User: The target is a YkoP-like domain-containing protein from Clostridiaceae.

Target sequence: MDILKKVIGFYDASLVRMLGWKRVPGSDIGFLYLVPKVYRGKNVVIEDGTVIKRGDCYYEIHMVNTNLKNLDTSYGNLFTMLAEELKLIGKHMEKPENRKYKAVLGITLLHRLARRAGFTIIEIESPIRRHMVSLGENILRSTLRKEKAKKDGKKRVAKECWISQSQLFEMIKE

Starting minibinder: DEESRLLLLAAVALLFQVAGYSGGKKARRKAVKQVKDVIKAGNFSPSEKRLATKLLRIFRRLYKAFRAEQDSSDQ

In silico complex, binder last:
Amino acid sequence: MDILKKVIGFYDASLVRMLGWKRVPGSDIGFLYLVPKVYRGKNVVIEDGTVIKRGDCYYEIHMVNTNLKNLDTSYGNLFTMLAEELKLIGKHMEKPENRKYKAVLGITLLHRLARRAGFTIIEIESPIRRHMVSLGENILRSTLRKEKAKKDGKKRVAKECWISQSQLFEMIKE
Amino acid sequence: DEESRLLLLAAVALLFQVAGYSGGKKARRKAVKQVKDVIKAGNFSPSEKRLATKLLRIFRRLYKAFRAEQDSSDQ
């Protein structure tokens, strides 16, 4: 067995065991975990005017690492997969029991991709939380890569990427 | 060995992500325990074990600073 495949499997299994993360319902490619949460931070204003306040329900998304190894990770293909998963999330949110979820949050180094997909990009306000999240993401990226990343010019910082329920409903129409 | 080192890196990455995603104290305790278990089970030198334990201590200090920062920002 490939050592890297074993390690990636260990990481994803630990996420499911510790946090109860589940795949996006209806997803064949299994690109994202979809995690229901209750917001506890300062107000967030999404570009369409939606305000997320303390106590609001939202979904948090995270990439499924085992599937990243098996997927074409070119920028164009990642965008296509994200767009398809977002449509599935929108359909999930249309169900009466899920309409209370006002938005989707991704916390990621790939915020440029998220911006192209229509997310509102916000800095992680807490410098210490920003550092912890960024460090964890960079360690994971370094551990999972086949080749060493180019060192120059790319110290990556994770950002909050928000997309509203209304934006997702518009994507379903397309 | 290579596998032990990679598992430790993955466990540490998980710990930082659980803390950064506000996974709750139960999930955080499980993630810390998992790092400790990987250190014990792994084929590490004494110096590698000492470094890994030091990284856990650094994590604890960072997490305490994070909580203190959150408390201050609520004023």

Advisor: All structures and effects on binding here are predicted by a model, with nothing measured in an assay.

User: If p.Leu7Phe and p.Lys30Gln are made in the binder, does binding suffer?

Advisor: No, predicted binding improves, and this becomes the working design. In the binder's first helix, Leu7 rests against target Val7 and Phe10, and Phe7 also reaches Lys6. In its second helix, Gln30 touches target Met18 just as Lys30 does. The broader ring may cover this largely nonpolar patch better, though either mutation could be responsible.

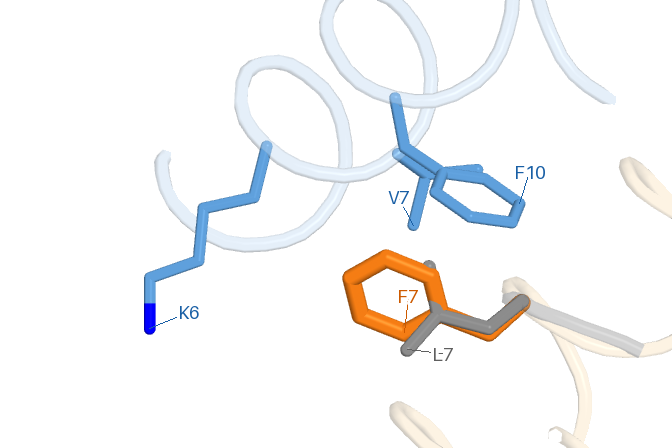
Binder p.Leu7Phe is shown beside target Lys6, Val7 and Phe10, with the old side chain gray, the new one orange and target residues blue. Here and below, any dashes link polar atoms that lie close in one sampled model; the text goes by what most predictions agree on, which may be fewer bonds.

User: With p.Gly20Ala and p.Tyr63Phe, does the binder become less sticky?

Advisor: Yes, it is predicted to be less sticky, so both are dropped. Ala20 touches target Val133 but lacks the glycine's backbone hydrogen bond to Arg129. In the third helix, Tyr63 only grazes target Met132, and Phe63 makes no lasting contact. Hydrogen bonds from binder Tyr21 to target Glu137 and binder Gln34 to target Arg17 also disappear, which may outweigh a new one from binder Asp74 to target Arg54.

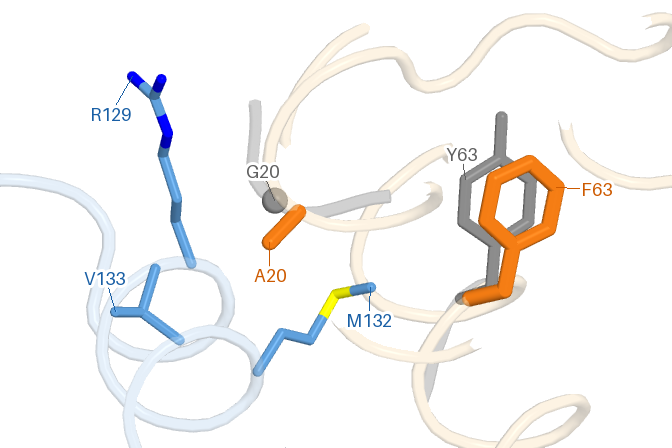
Binder p.Gly20Ala and p.Tyr63Phe are shown with target Arg129, Met132 and Val133.

User: What is the impact of p.Phe7Leu with p.Ala31Met on binding strength?

Advisor: Predicted strength falls sharply, and neither is kept. Leu7 gives up target Lys6, while Met31, in the second helix, adds target Leu19 to the alanine's contact with Met18. Binder Leu14 loses Met18, and hydrogen bonds from binder Gln17 to target Glu137 and binder Gln34 to target Arg17 vanish. The longer methionine may crowd this area, but its effect cannot be separated from losing the ring.

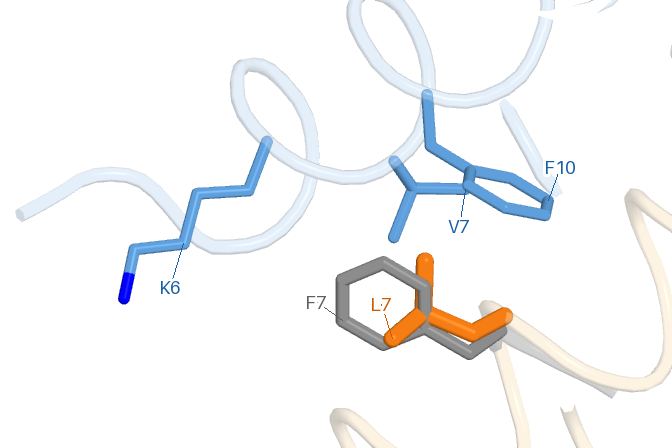
Binder p.Phe7Leu is shown with target Lys6, Val7 and Phe10.

User: Do p.Leu9Arg and p.Phe66Tyr bring stronger binding than the working design?

Advisor: No, predicted binding roughly matches it, so the design stays put. In the first helix, Arg9 lies against target Thr143 where Leu9 touches Ile139. In the third, Tyr66 keeps the phenylalanine's contacts with target Ile128, Arg129 and Met132, and its hydroxyl adds no apparent hydrogen bond.

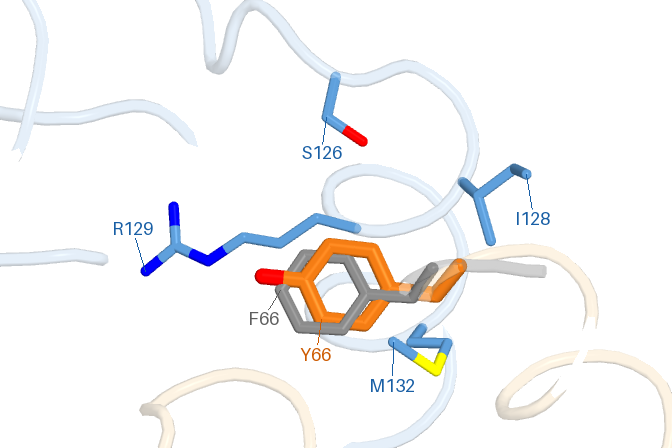
Binder p.Phe66Tyr is shown with target Ser126, Ile128, Arg129 and Met132.

User: I need a binder at least as good as the working design. Does p.Leu14Val with p.Gln30Leu clear that bar?

Advisor: Yes, it is predicted to surpass it, and it becomes the working design, still carrying Phe7. Val14, midway along the first helix, keeps the leucine's contacts with target Tyr11, Leu15 and Met18 and adds Ser14. Binder Ala13 gains target Tyr11 but leaves Gly136, and binder Leu9 leaves target Ile139. Leu30 meets target Met18, as the glutamine does. The shorter valine may let the helix settle differently, and leucine may suit the greasy methionine, but neither is tested alone.

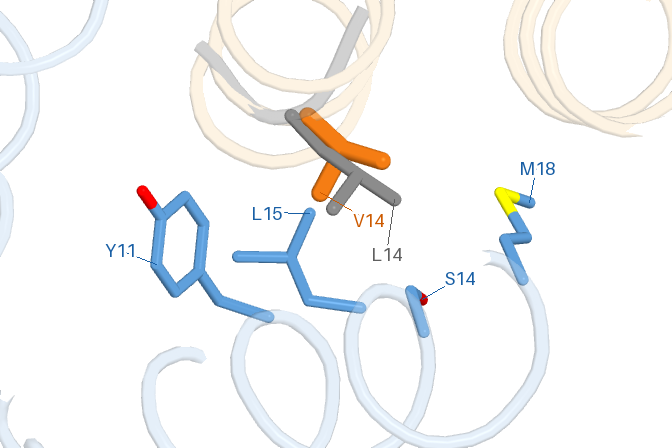
Binder p.Leu14Val is shown with target Tyr11, Ser14, Leu15 and Met18.

User: Is a variant with p.Gly20Ala and p.Phe66Tyr going to bind worse?

Advisor: No, about equally in the prediction, and neither is adopted. Tyr66 again keeps the ring's contacts. Ala20 touches target Val133 and this time retains the backbone bond to Arg129, although binder Ala19 loses target Met132 and binder Tyr21 loses Val133. Alanine therefore seems tolerable here, and the earlier decline cannot be pinned on it alone.

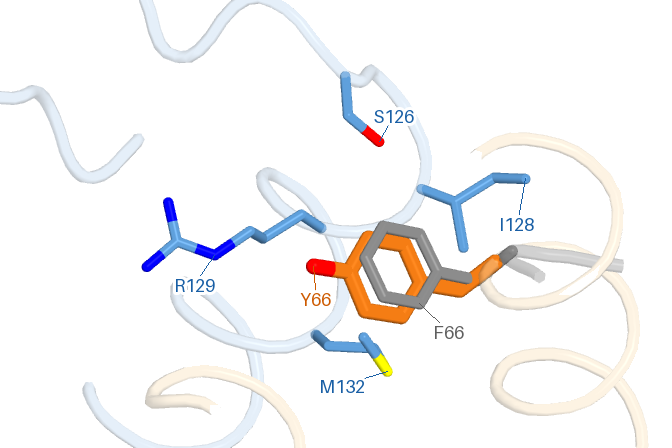
Binder p.Phe66Tyr is shown with target Ser126, Ile128, Arg129 and Met132.

User: Would binding suffer with p.Leu6Gln and p.Phe16Ile?

Advisor: Yes, predicted binding suffers badly, and both are discarded. In the working design's first helix, Leu6 nestles against target Ile3, Leu4 and Val7, and Phe16 covers Met132 and Leu135. The variant cannot be placed reliably, so its contacts are unknown. Putting a polar group on one greasy patch and removing a ring from another could each be costly.

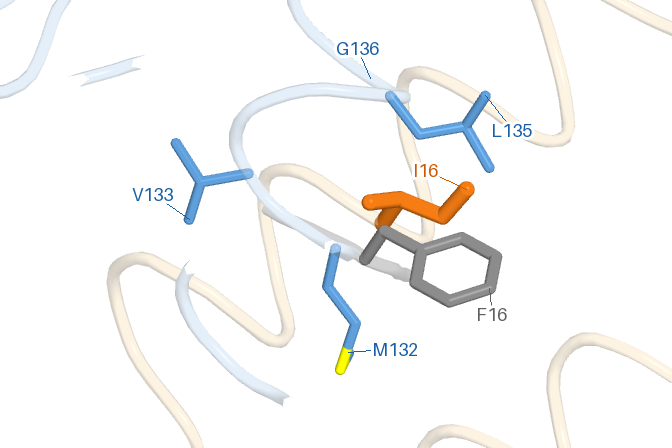
Binder p.Phe16Ile is shown with target Met132, Val133, Leu135 and Gly136.

User: Do p.Asn43Asp and p.Ser73Arg make it less sticky?

Advisor: No, it is predicted to be about as sticky, and the working design stands. Binder residue 43 sits in a loop with no steady hold on the target in either form. Near the end of the third helix, Arg73 forms a salt bridge with target Glu125, where serine has no regular partner. Such a peripheral charge pair probably gains little in competition with water.

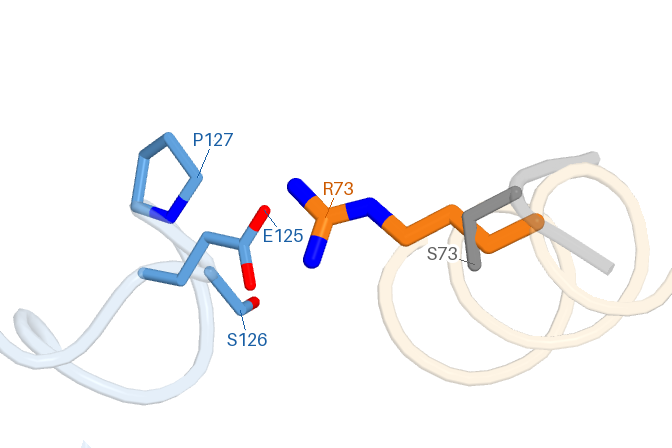
Binder p.Ser73Arg is shown with target Glu125, Ser126 and Pro127.

User: How do p.Leu6Tyr and p.Ala11Trp affect binding strength?

Advisor: It decreases greatly in the prediction, so neither carries forward. Binder Leu6 fits against target Ile3, Leu4 and Val7, and Ala11, further along the same helix, lies against target Phe10. No trustworthy arrangement emerges for the variant. Large rings may simply not fit, especially where only a methyl group sits now.

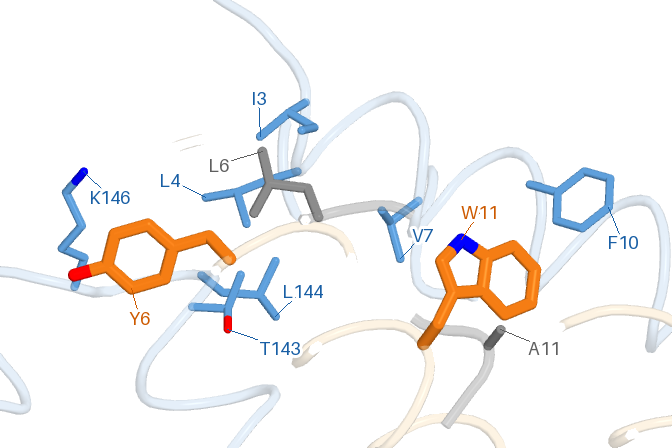
Binder p.Leu6Tyr and p.Ala11Trp are shown with target Ile3, Leu4, Val7, Phe10, Thr143, Leu144 and Lys146.

User: Does p.Glu3Gly with p.Phe7Trp give stronger binding?

Advisor: No, computed binding is about level, and the working design remains. At the start of the first helix, Gly3 loses the glutamate's salt bridge to target Lys6 and only brushes Ile3. Trp7 covers target Lys6, Val7 and Phe10, like phenylalanine. The salt bridge looks dispensable and the larger ring acceptable, unless their effects cancel.

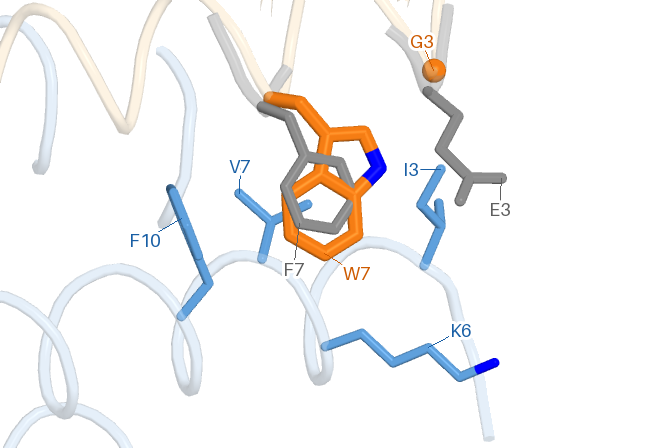
Binder p.Phe7Trp and p.Glu3Gly are shown with target Ile3, Lys6, Val7 and Phe10.

User: Is a variant with p.Gln17Leu and p.Glu69Asp at least as good as the working design?

Advisor: No, it is predicted to fall far short and is set aside. Gln17, in the first helix, hydrogen bonds to target Tyr11 and Glu137. Leu17 touches Leu15, Val133, Gly136, Glu137 and Leu140 but cannot make those bonds. In the third helix, Asp69 keeps the glutamate's hydrogen bond to target Ser126, with less packing. The binder also loses its links from Glu3 to target Lys6 and Gln34 to target Arg17. Leaving the target's polar groups unpartnered beside leucine is a plausible cause.

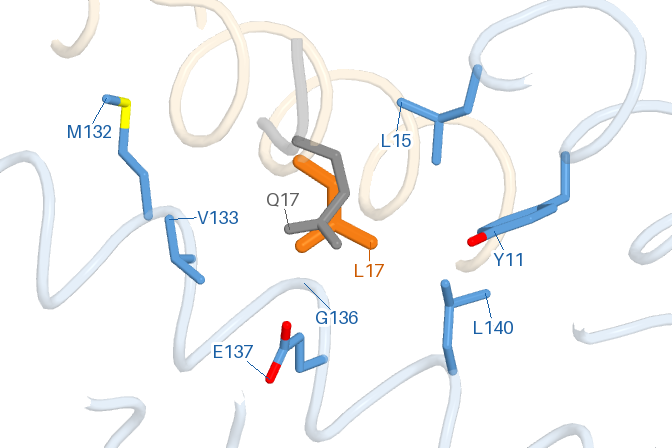
Binder p.Gln17Leu is shown with target Tyr11, Leu15, Met132, Val133, Gly136, Glu137 and Leu140.

User: Will p.Ala27Gly with p.Phe66Trp bind worse?

Advisor: Yes, worse by prediction, so both are left out. In the second helix, Ala27 rests on target Met18, which Gly27 hardly reaches. Trp66 keeps target Ile128, Arg129 and Met132, and binder Phe16 gains Ile139. Glycine may loosen the helix, or tryptophan may fit awkwardly; the contacts do not settle it.

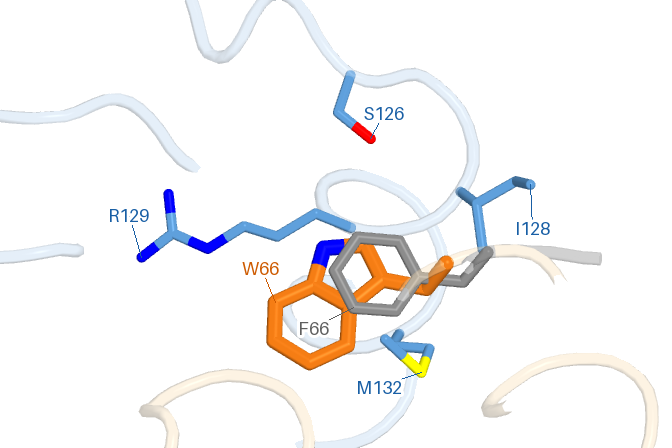
Binder p.Phe66Trp is shown with target Ser126, Ile128, Arg129 and Met132.

User: If p.Phe7Met and p.Ala27Leu are made, does binding suffer?

Advisor: Yes, modelled binding suffers, and the working design is unchanged. Met7 keeps target Val7 and Phe10 but misses Lys6, as leucine does. Leu27 meets only target Met18, like alanine, while binder Tyr21 loses target Trp21 and Val133. This fits a preference for a ring at position 7, though extra bulk at 27 could also matter.

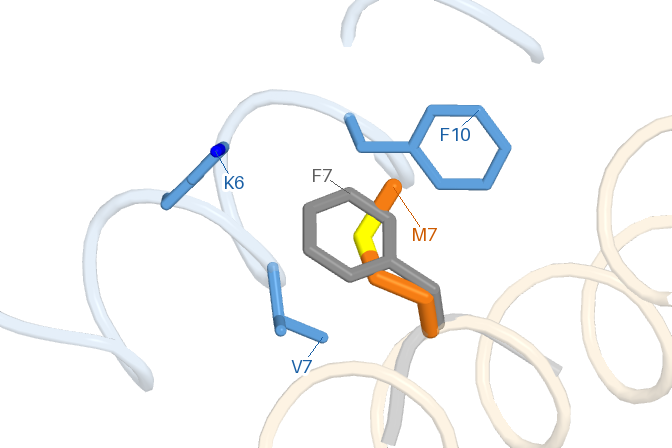
Binder p.Phe7Met is shown with target Lys6, Val7 and Phe10.

User: With p.Gln17Leu and p.Tyr21Phe, is the binder less sticky?

Advisor: Yes, far less in the prediction, and neither is retained. Leu17 again trades the hydrogen bonds to target Tyr11 and Glu137 for nonpolar contacts. Phe21, in the same helix, keeps target Trp21, His62, Ile107 and Val133 and the backbone bond to Lys37, but has no hydroxyl for Glu137. That glutamate thus loses both binder partners. Both variants with Leu17 fare very poorly, which implicates it and leaves the hydroxyl's own worth uncertain.

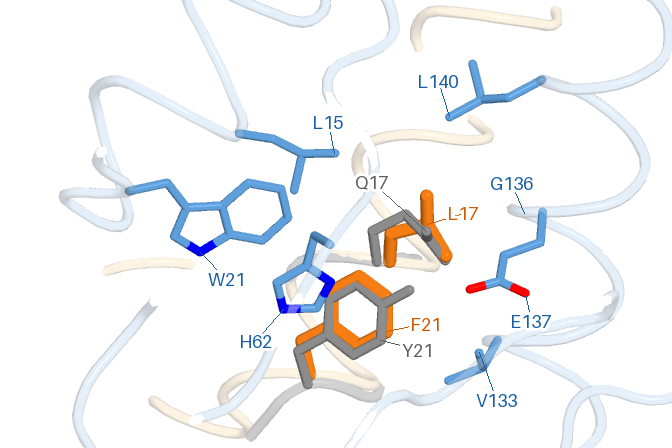
Binder p.Tyr21Phe and p.Gln17Leu are shown with target Leu15, Trp21, His62, Val133, Gly136, Glu137 and Leu140.

User: What do p.Val18Trp and p.Gln34Trp do to binding strength?

Advisor: Predicted strength drops steeply, and both are rejected. Val18, in the first helix, touches target Met18 and Leu19. Gln34, in the second, lies against Phe10 and Met18 and hydrogen bonds to Ser14 and Arg17. The variant yields no dependable bound structure. Tryptophans probably overfill this region and disrupt the glutamine's bonds.

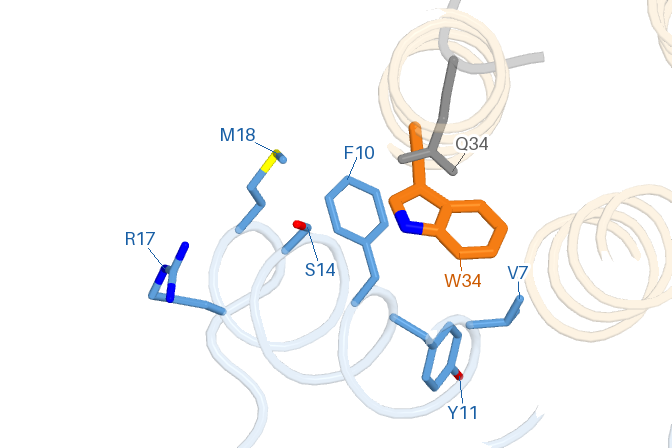
Binder p.Gln34Trp is shown with target Val7, Phe10, Tyr11, Ser14, Arg17 and Met18.

User: Which design comes out best overall?

Advisor: The working design from the fifth trial, which differs from the start by p.Leu7Phe, p.Leu14Val and p.Lys30Leu. It has a confidently modelled interface and is predicted to bind better than the start.

Final sequence: DEESRLFLLAAVAVLFQVAGYSGGKKARRLAVKQVKDVIKAGNFSPSEKRLATKLLRIFRRLYKAFRAEQDSSDQ

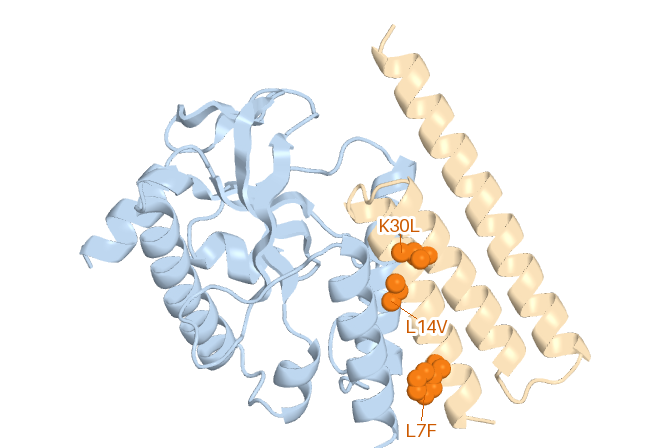
The final complex shows the target in pale blue and the binder in pale orange, with side chains that differ from the start as orange spheres.

User: What does this target want from a binder?

Advisor: With the caution that every trial pairs mutations, the predictions favor a closely fitted, mostly nonpolar first helix. That means leucine at binder position 6, an aromatic ring at 7 over target Lys6, Val7 and Phe10, alanine at 11, valine at 14 and phenylalanine at 16. Around target Met18, they favor modest nonpolar side chains: binder Val18, Ala27, Leu30 and Ala31. Phenylalanine or tyrosine suits binder position 66, against target Ile128, Arg129 and Met132.

They also favor keeping the polar partners: binder Gln17 for target Tyr11 and Glu137, binder Tyr21 for Glu137, and binder Gln34 for target Ser14 and Arg17. Peripheral salt bridges appear to add little. The things to avoid are bulky rings in snug positions and extra hydrophobic contact bought at the cost of those hydrogen bonds.